Q: The target is an S24 family peptidase: MDIDDFVFIPYYNVSLSAGYGSWVDNEHPTHALAFRLDWLQMFVSSQIEHLSVVKVSGDSMTGVLENNDTILVDHTQTEPRDSIYAIRLGNDVFVKRIQRLTNTRLQIISANTNYPPFEIDLNSTDTDFTVIGKVVWLGRLL

The starting nanobody, numbered sequentially along its chain, is: QVQLQESGGGLVQAGGSLRLSCAASGSTLGFTSMGWYRQAPGKQREFVAISSSERNRYAGSVKGRFTISRDNAKNTVYLQMNSLEPEDTAVYYCNVLLGLLSYWGQGTQVTVSA

A: All structures and binding effects here are computed rather than measured.

Q: With R55V and R57S in the binder's CDR2, is binding to the target tightened or loosened?

A: Tightened, according to the prediction. V55 still rests against target L122 but lacks the arginine's hydrogen bond to N123. S57 gives up a hydrogen bond to the backbone of target F129 and only grazes T127. Elsewhere, binder R45 picks up target Y20, while binder W104 stops packing against target D25. These contacts don't clearly explain the gain, though shorter side chains may fit more easily here. This variant becomes the reference, the design to build on and compare against.

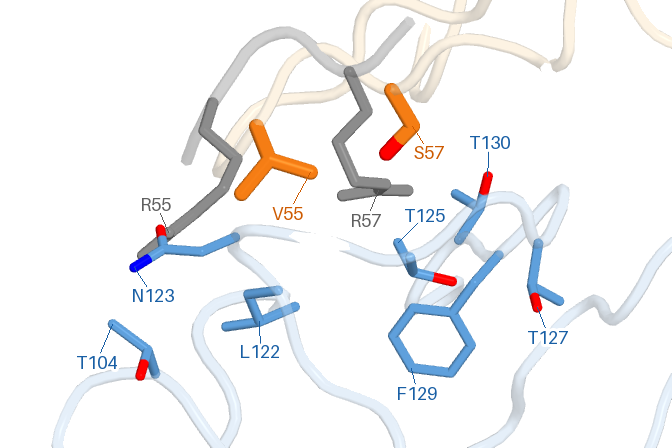
R55V and R57S near target L122, N123, T127 and F129, with old side chains in gray, new ones in orange and target residues in blue. In every panel, a dashed line is a polar contact in that particular model; the description keeps to bonds found in a majority of the models.

Q: Would Y58R in CDR2 with L100K in CDR3 be considered an affinity-maturing change?

A: No, it is predicted to erode affinity badly. In the reference, binder L100 lies against target Y12, V54 and I132, and binder Y58 skims target T125 and D126. The variant has no reliable pose. Putting a charge on that hydrophobic patch is a plausible cause, but either mutation could contribute.

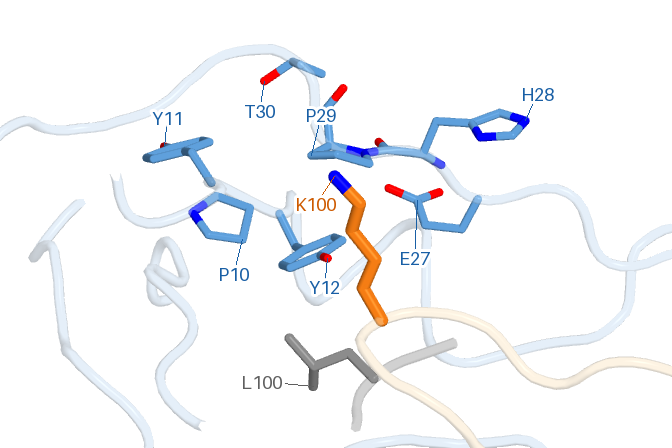
L100K overlaid on the reference pose, near target Y12, E27 and H28.

Q: Would T32D in CDR1 and L101E in CDR3 hurt how this binder sticks to the target?

A: Yes, they're predicted to hurt a great deal. Binder T32 sits at the edge of target T130, V131 and I132, and binder L101 leans on target Y12 and E27. The variant can't be placed with confidence, so repulsion between the new glutamate and target E27 is only an inference.

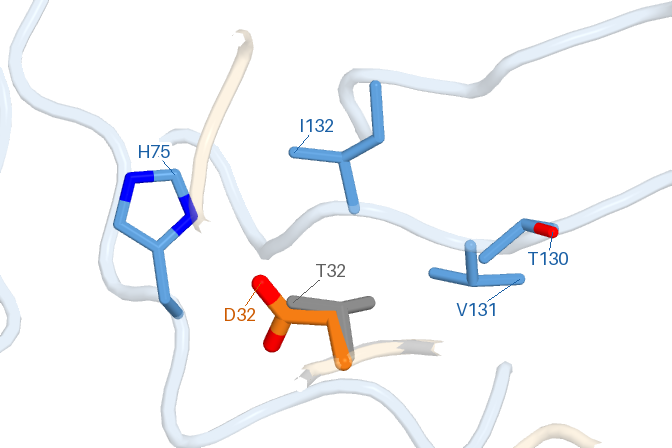
T32D overlaid on the reference pose, beside target T130, V131 and I132.

Q: Is the variant with S57V and the CDR3 mutation L97I a stronger or weaker binder than the reference?

A: Much weaker, as modelled. Binder S57 lightly touches target T127, and binder L97 rests on target T130. Both replacements branch close to the backbone, which might strain the loops, but there is no dependable pose to show it.

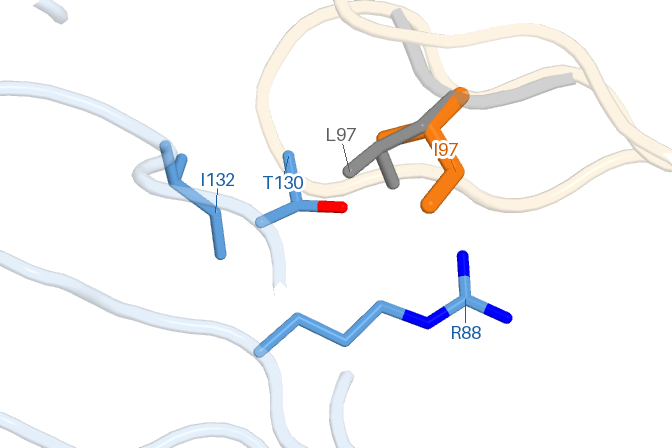
L97I superimposed on the reference pose, with target R88, T130 and I132.

Q: With E54K in CDR2 and L101H, is binding tightened or loosened?

A: Loosened sharply, by the look of the prediction. Binder E54 lies against target E79 and P80. Lysine might seem a better neighbor for that acidic residue, yet K54 finds no lasting contact. H101 keeps target Y12 and E27 and adds a hydrogen bond to Y12, while binder R45 loses target Y20. The lost packing may matter, but the contacts don't account for so large a drop.

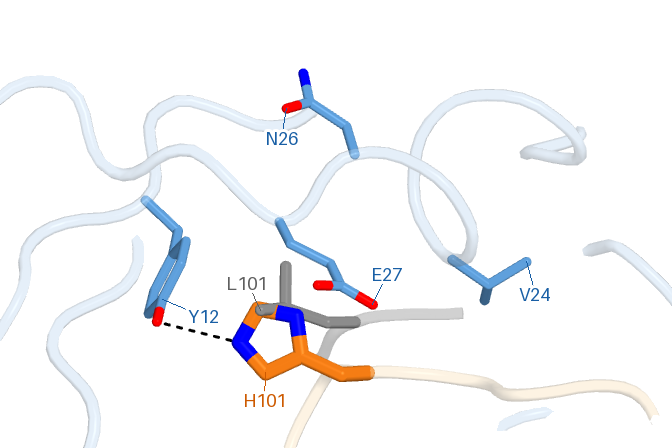
L101H beside target Y12, N26 and E27.

Q: Would L100F be considered an affinity-maturing change?

A: Yes, it matures predicted affinity substantially. The leucine reaches target Y12, V54 and I132. Phenylalanine keeps those and adds V14, S52, V73, H75, A86 and V93, suggesting that its ring fills a largely hydrophobic pocket that leucine only partly occupies. Binder S57 also gains a hydrogen bond to the backbone of target T127, and binder E54 and L97 meet target L122 and W23 respectively, though binder R45 leaves target Y20. This is the new reference.

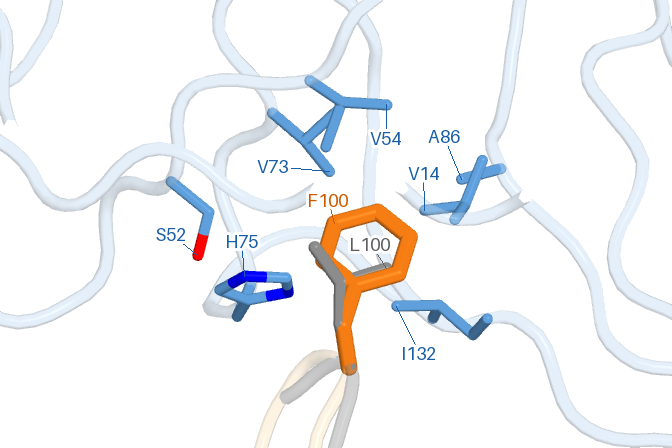
L100F among target V14, V54, V73, H75, A86 and I132.

Q: Would F100K hurt how the binder sticks?

A: Yes, it's predicted to hurt severely. A flexible, charged chain replaces the ring in that pocket, and no convincing pose remains. Burying a charge among valines and isoleucine is costly, so this single mutation supports the idea that binder position 100 needs a nonpolar side chain.

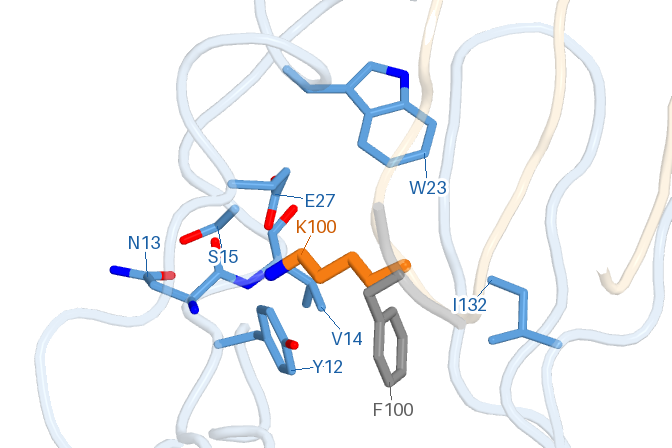
F100K overlaid on the reference pose, near target Y12, V14, W23 and I132.

Q: Is the CDR1 variant S33R a stronger or weaker binder than the reference?

A: Neither, it's predicted to be about on par. Binder S33 just brushes target T130. Arginine packs there and forms a salt bridge with target D128, but also approaches the positive charge of target R88, so attraction and repulsion may cancel. Binder L97 shifts from target W23 to R88. The reference keeps its serine.

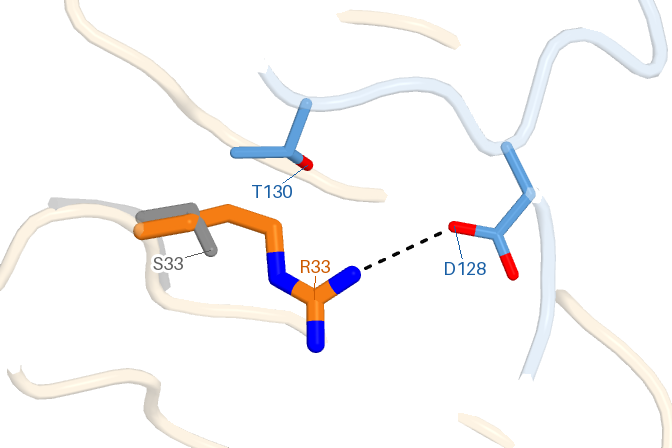
S33R with target D128 and T130.

Q: With E54G and the CDR3 mutation S102K, is binding tightened or loosened?

A: Seemingly neither, in the model. Glycine loses E54's packing against target E79, P80 and L122, and its salt bridge to the target's R100. K102 stays on target W23 and adds a hydrogen bond to N91, while binder F100 loses target V93. The changes may offset each other or may each matter little. Neither mutation is kept.

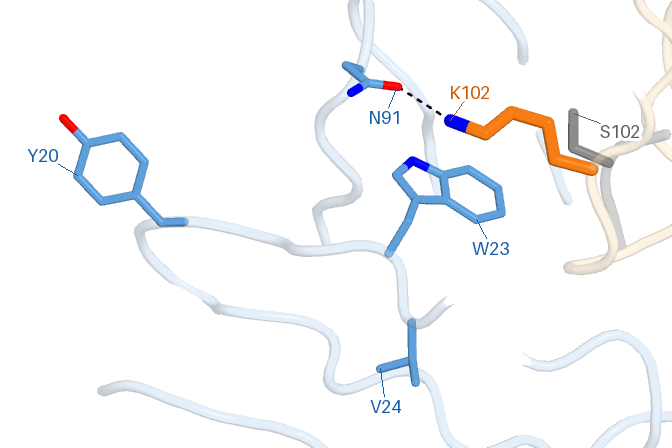
S102K near target W23 and N91.

Q: Would S33K with F100Y count as affinity-maturing?

A: No, computed affinity erodes steeply. The variant has no trustworthy pose. Tyrosine would bring a hydroxyl into the hydrophobic pocket, and lysine would add a charge where binder S33 scarcely meets target T130. Since arginine is tolerated at 33, the hydroxyl is the likelier problem, though it isn't isolated here.

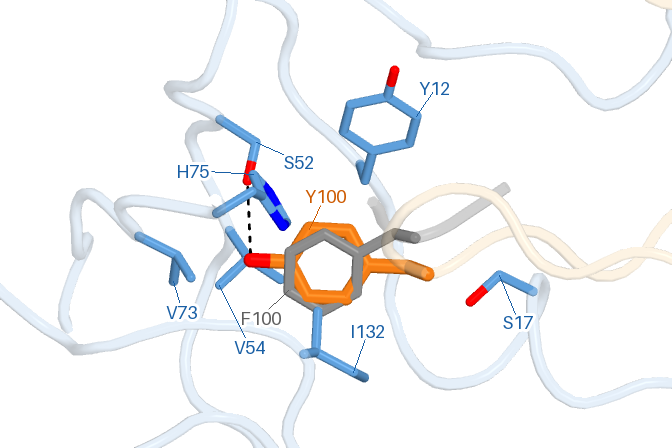
F100Y with target Y12, V54, V73, H75 and I132.

Q: Would Y58F hurt how the binder sticks?

A: Yes, it's predicted to hurt. The backbone of binder Y58 hydrogen-bonds to the backbone of target D126, whereas F58 only skims target L122, N123 and T125. Binder S57 also loses its bond to target T127, and binder E54 its contact with target L122. Only a hydroxyl is removed, so it may help indirectly to seat CDR2. The tyrosine stays.

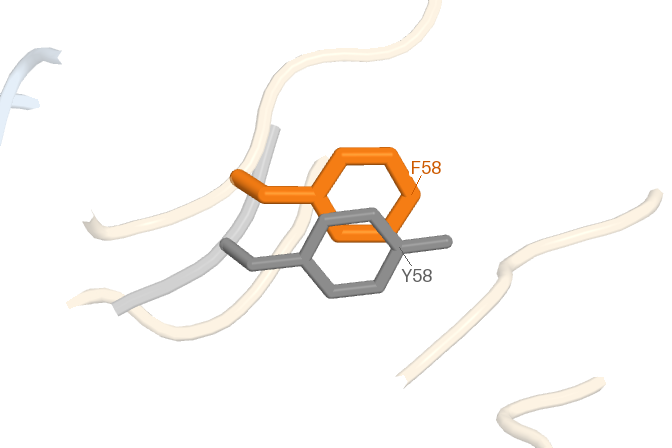
Y58F, with no target residue close enough to be drawn.

Q: Is the variant with V55S and the CDR3 mutation G99K a stronger or weaker binder than the reference?

A: Stronger, the prediction says. Binder G99 hardly reaches target H75 and I132. Lysine lies along target Y12, H50 and H75 and hydrogen-bonds to the backbone of E49, a good use of a long carbon chain with a polar tip. S55 has less contact with target L122 than valine does. That points toward K99, though the two effects aren't separated. Both mutations enter the reference.

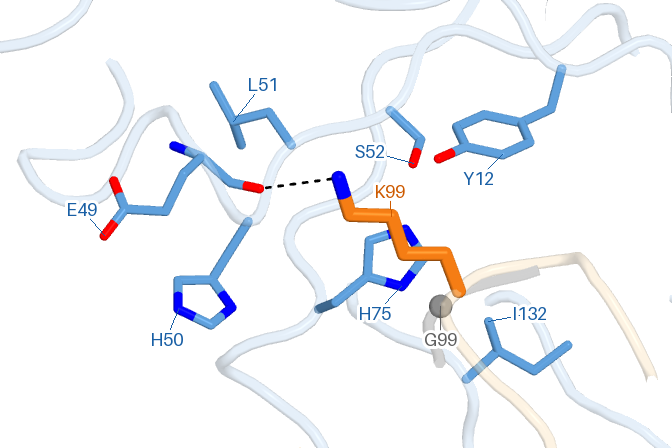
G99K beside target Y12, E49, H50 and H75.

Q: With E54H and F100Y, is binding tightened or loosened?

A: Greatly loosened, as computed. Histidine removes the negative charge that pairs with the target's R100, and tyrosine again adds a polar group to the ring that fills the pocket. No reliable pose emerges, so either could be responsible.

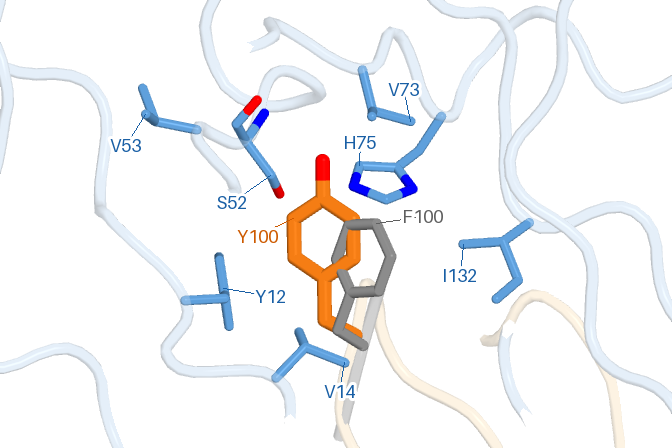
F100Y superimposed on the reference pose, among target Y12, V14, V73, H75 and I132.

Q: Would S57K be considered an affinity-maturing change?

A: No, it is expected to erode affinity heavily. Binder S57 sits against target T127 and bonds to its backbone. Lysine still touches T127 but bonds instead to the backbones of target L122 and S124. Binder F47 loses target T127 and binder E54 leaves target E79, while binder Y37 gains a hydrogen bond to target R88. The long side chain may unsettle its neighbors at a cost the new bonds can't repay.

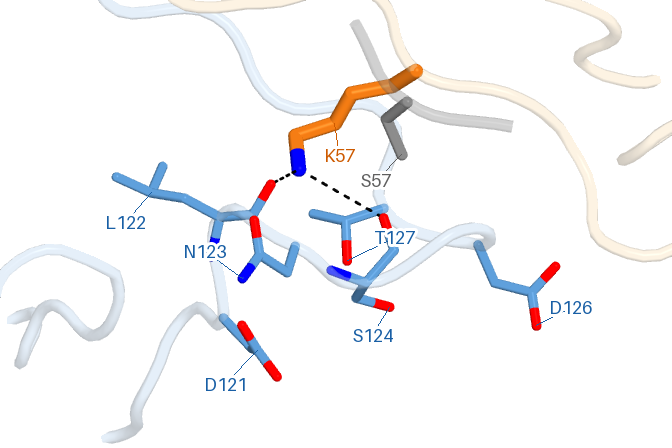
S57K near target L122, S124 and T127.

Q: Would L101Y and Y103T, both in CDR3, hurt how the binder sticks?

A: Yes, they're predicted to hurt. Y101 keeps target Y12 and E27, adds N26, H28 and P29, and hydrogen-bonds to H28. Binder Y103, however, rests on target N26, which threonine scarcely reaches. Losing that ring may outweigh the additions, but the contacts don't settle it.

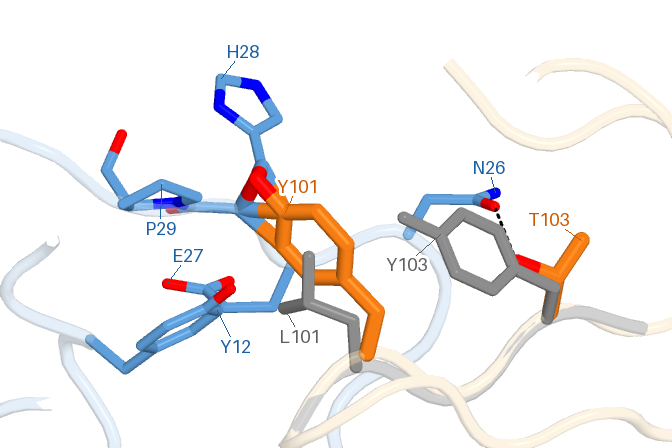
L101Y and Y103T with target Y12, N26, E27, H28 and P29.

Q: Is the variant with F100Y and L101P a stronger or weaker binder than the reference?

A: Far weaker, by prediction. It can't be positioned with any confidence. Proline replaces the leucine lying against target Y12 and E27, and may distort CDR3 right beside the pocket. Every variant carrying F100Y fares very poorly, though always alongside another mutation.

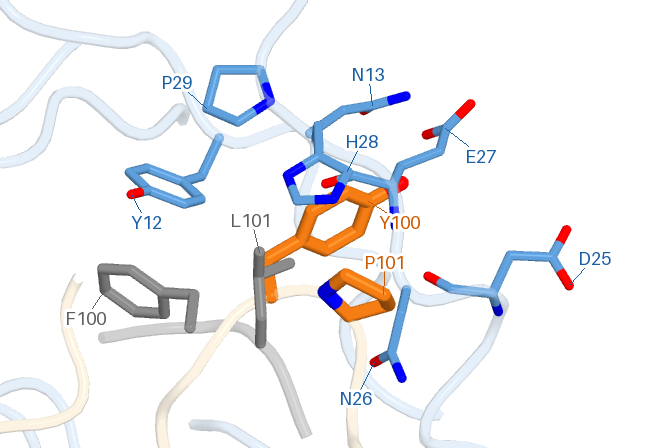
F100Y and L101P overlaid on the reference pose, near target Y12, N26 and E27.

Q: Which design comes out best overall?

A: The one carrying R55S, R57S, G99K and L100F relative to the start. It is predicted to bind far better than the starting nanobody, with a confidently modelled interface.

Its sequence is: QVQLQESGGGLVQAGGSLRLSCAASGSTLGFTSMGWYRQAPGKQREFVAISSSESNSYAGSVKGRFTISRDNAKNTVYLQMNSLEPEDTAVYYCNVLLKFLSYWGQGTQVTVSA

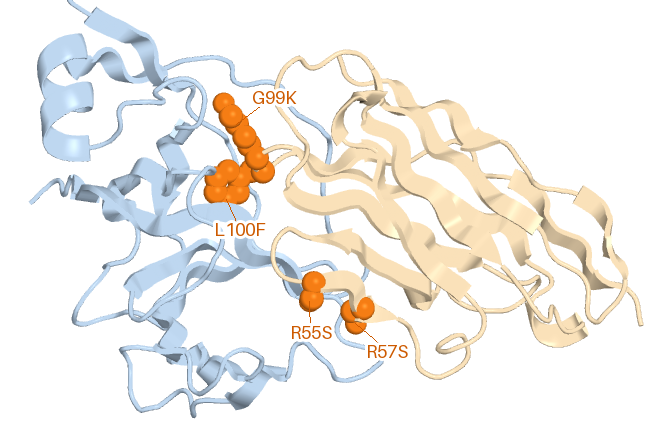
The whole final complex, with the target in pale blue, the binder in pale orange and the side chains that differ from the start as orange spheres.

Q: What does this target want from a binder?

A: Above all, the predictions favor phenylalanine at binder position 100, in the pocket lined by target V14, V54, V73, A86 and I132. Around it, they favor a long, polar-tipped K99 reaching the backbone of target E49, leucines at binder 97 and 101, and an aromatic Y103 against target N26, though each is changed only alongside another mutation.

In CDR2, they favor a small S57 and a tyrosine at 58, bonding to the backbone of target T127 and D126. The binder's framework residues Y37, F47, G60 and K63 meet that same target loop. A short side chain suffices at binder 55, and added positive charge at 33 or 102 shows no clear benefit.

The predictions argue against lysine at binder 100 or 57, against removing the hydroxyl at 58, and probably against adding one at 100. Extra hydrogen bonds or salt bridges do not by themselves ensure better predicted binding.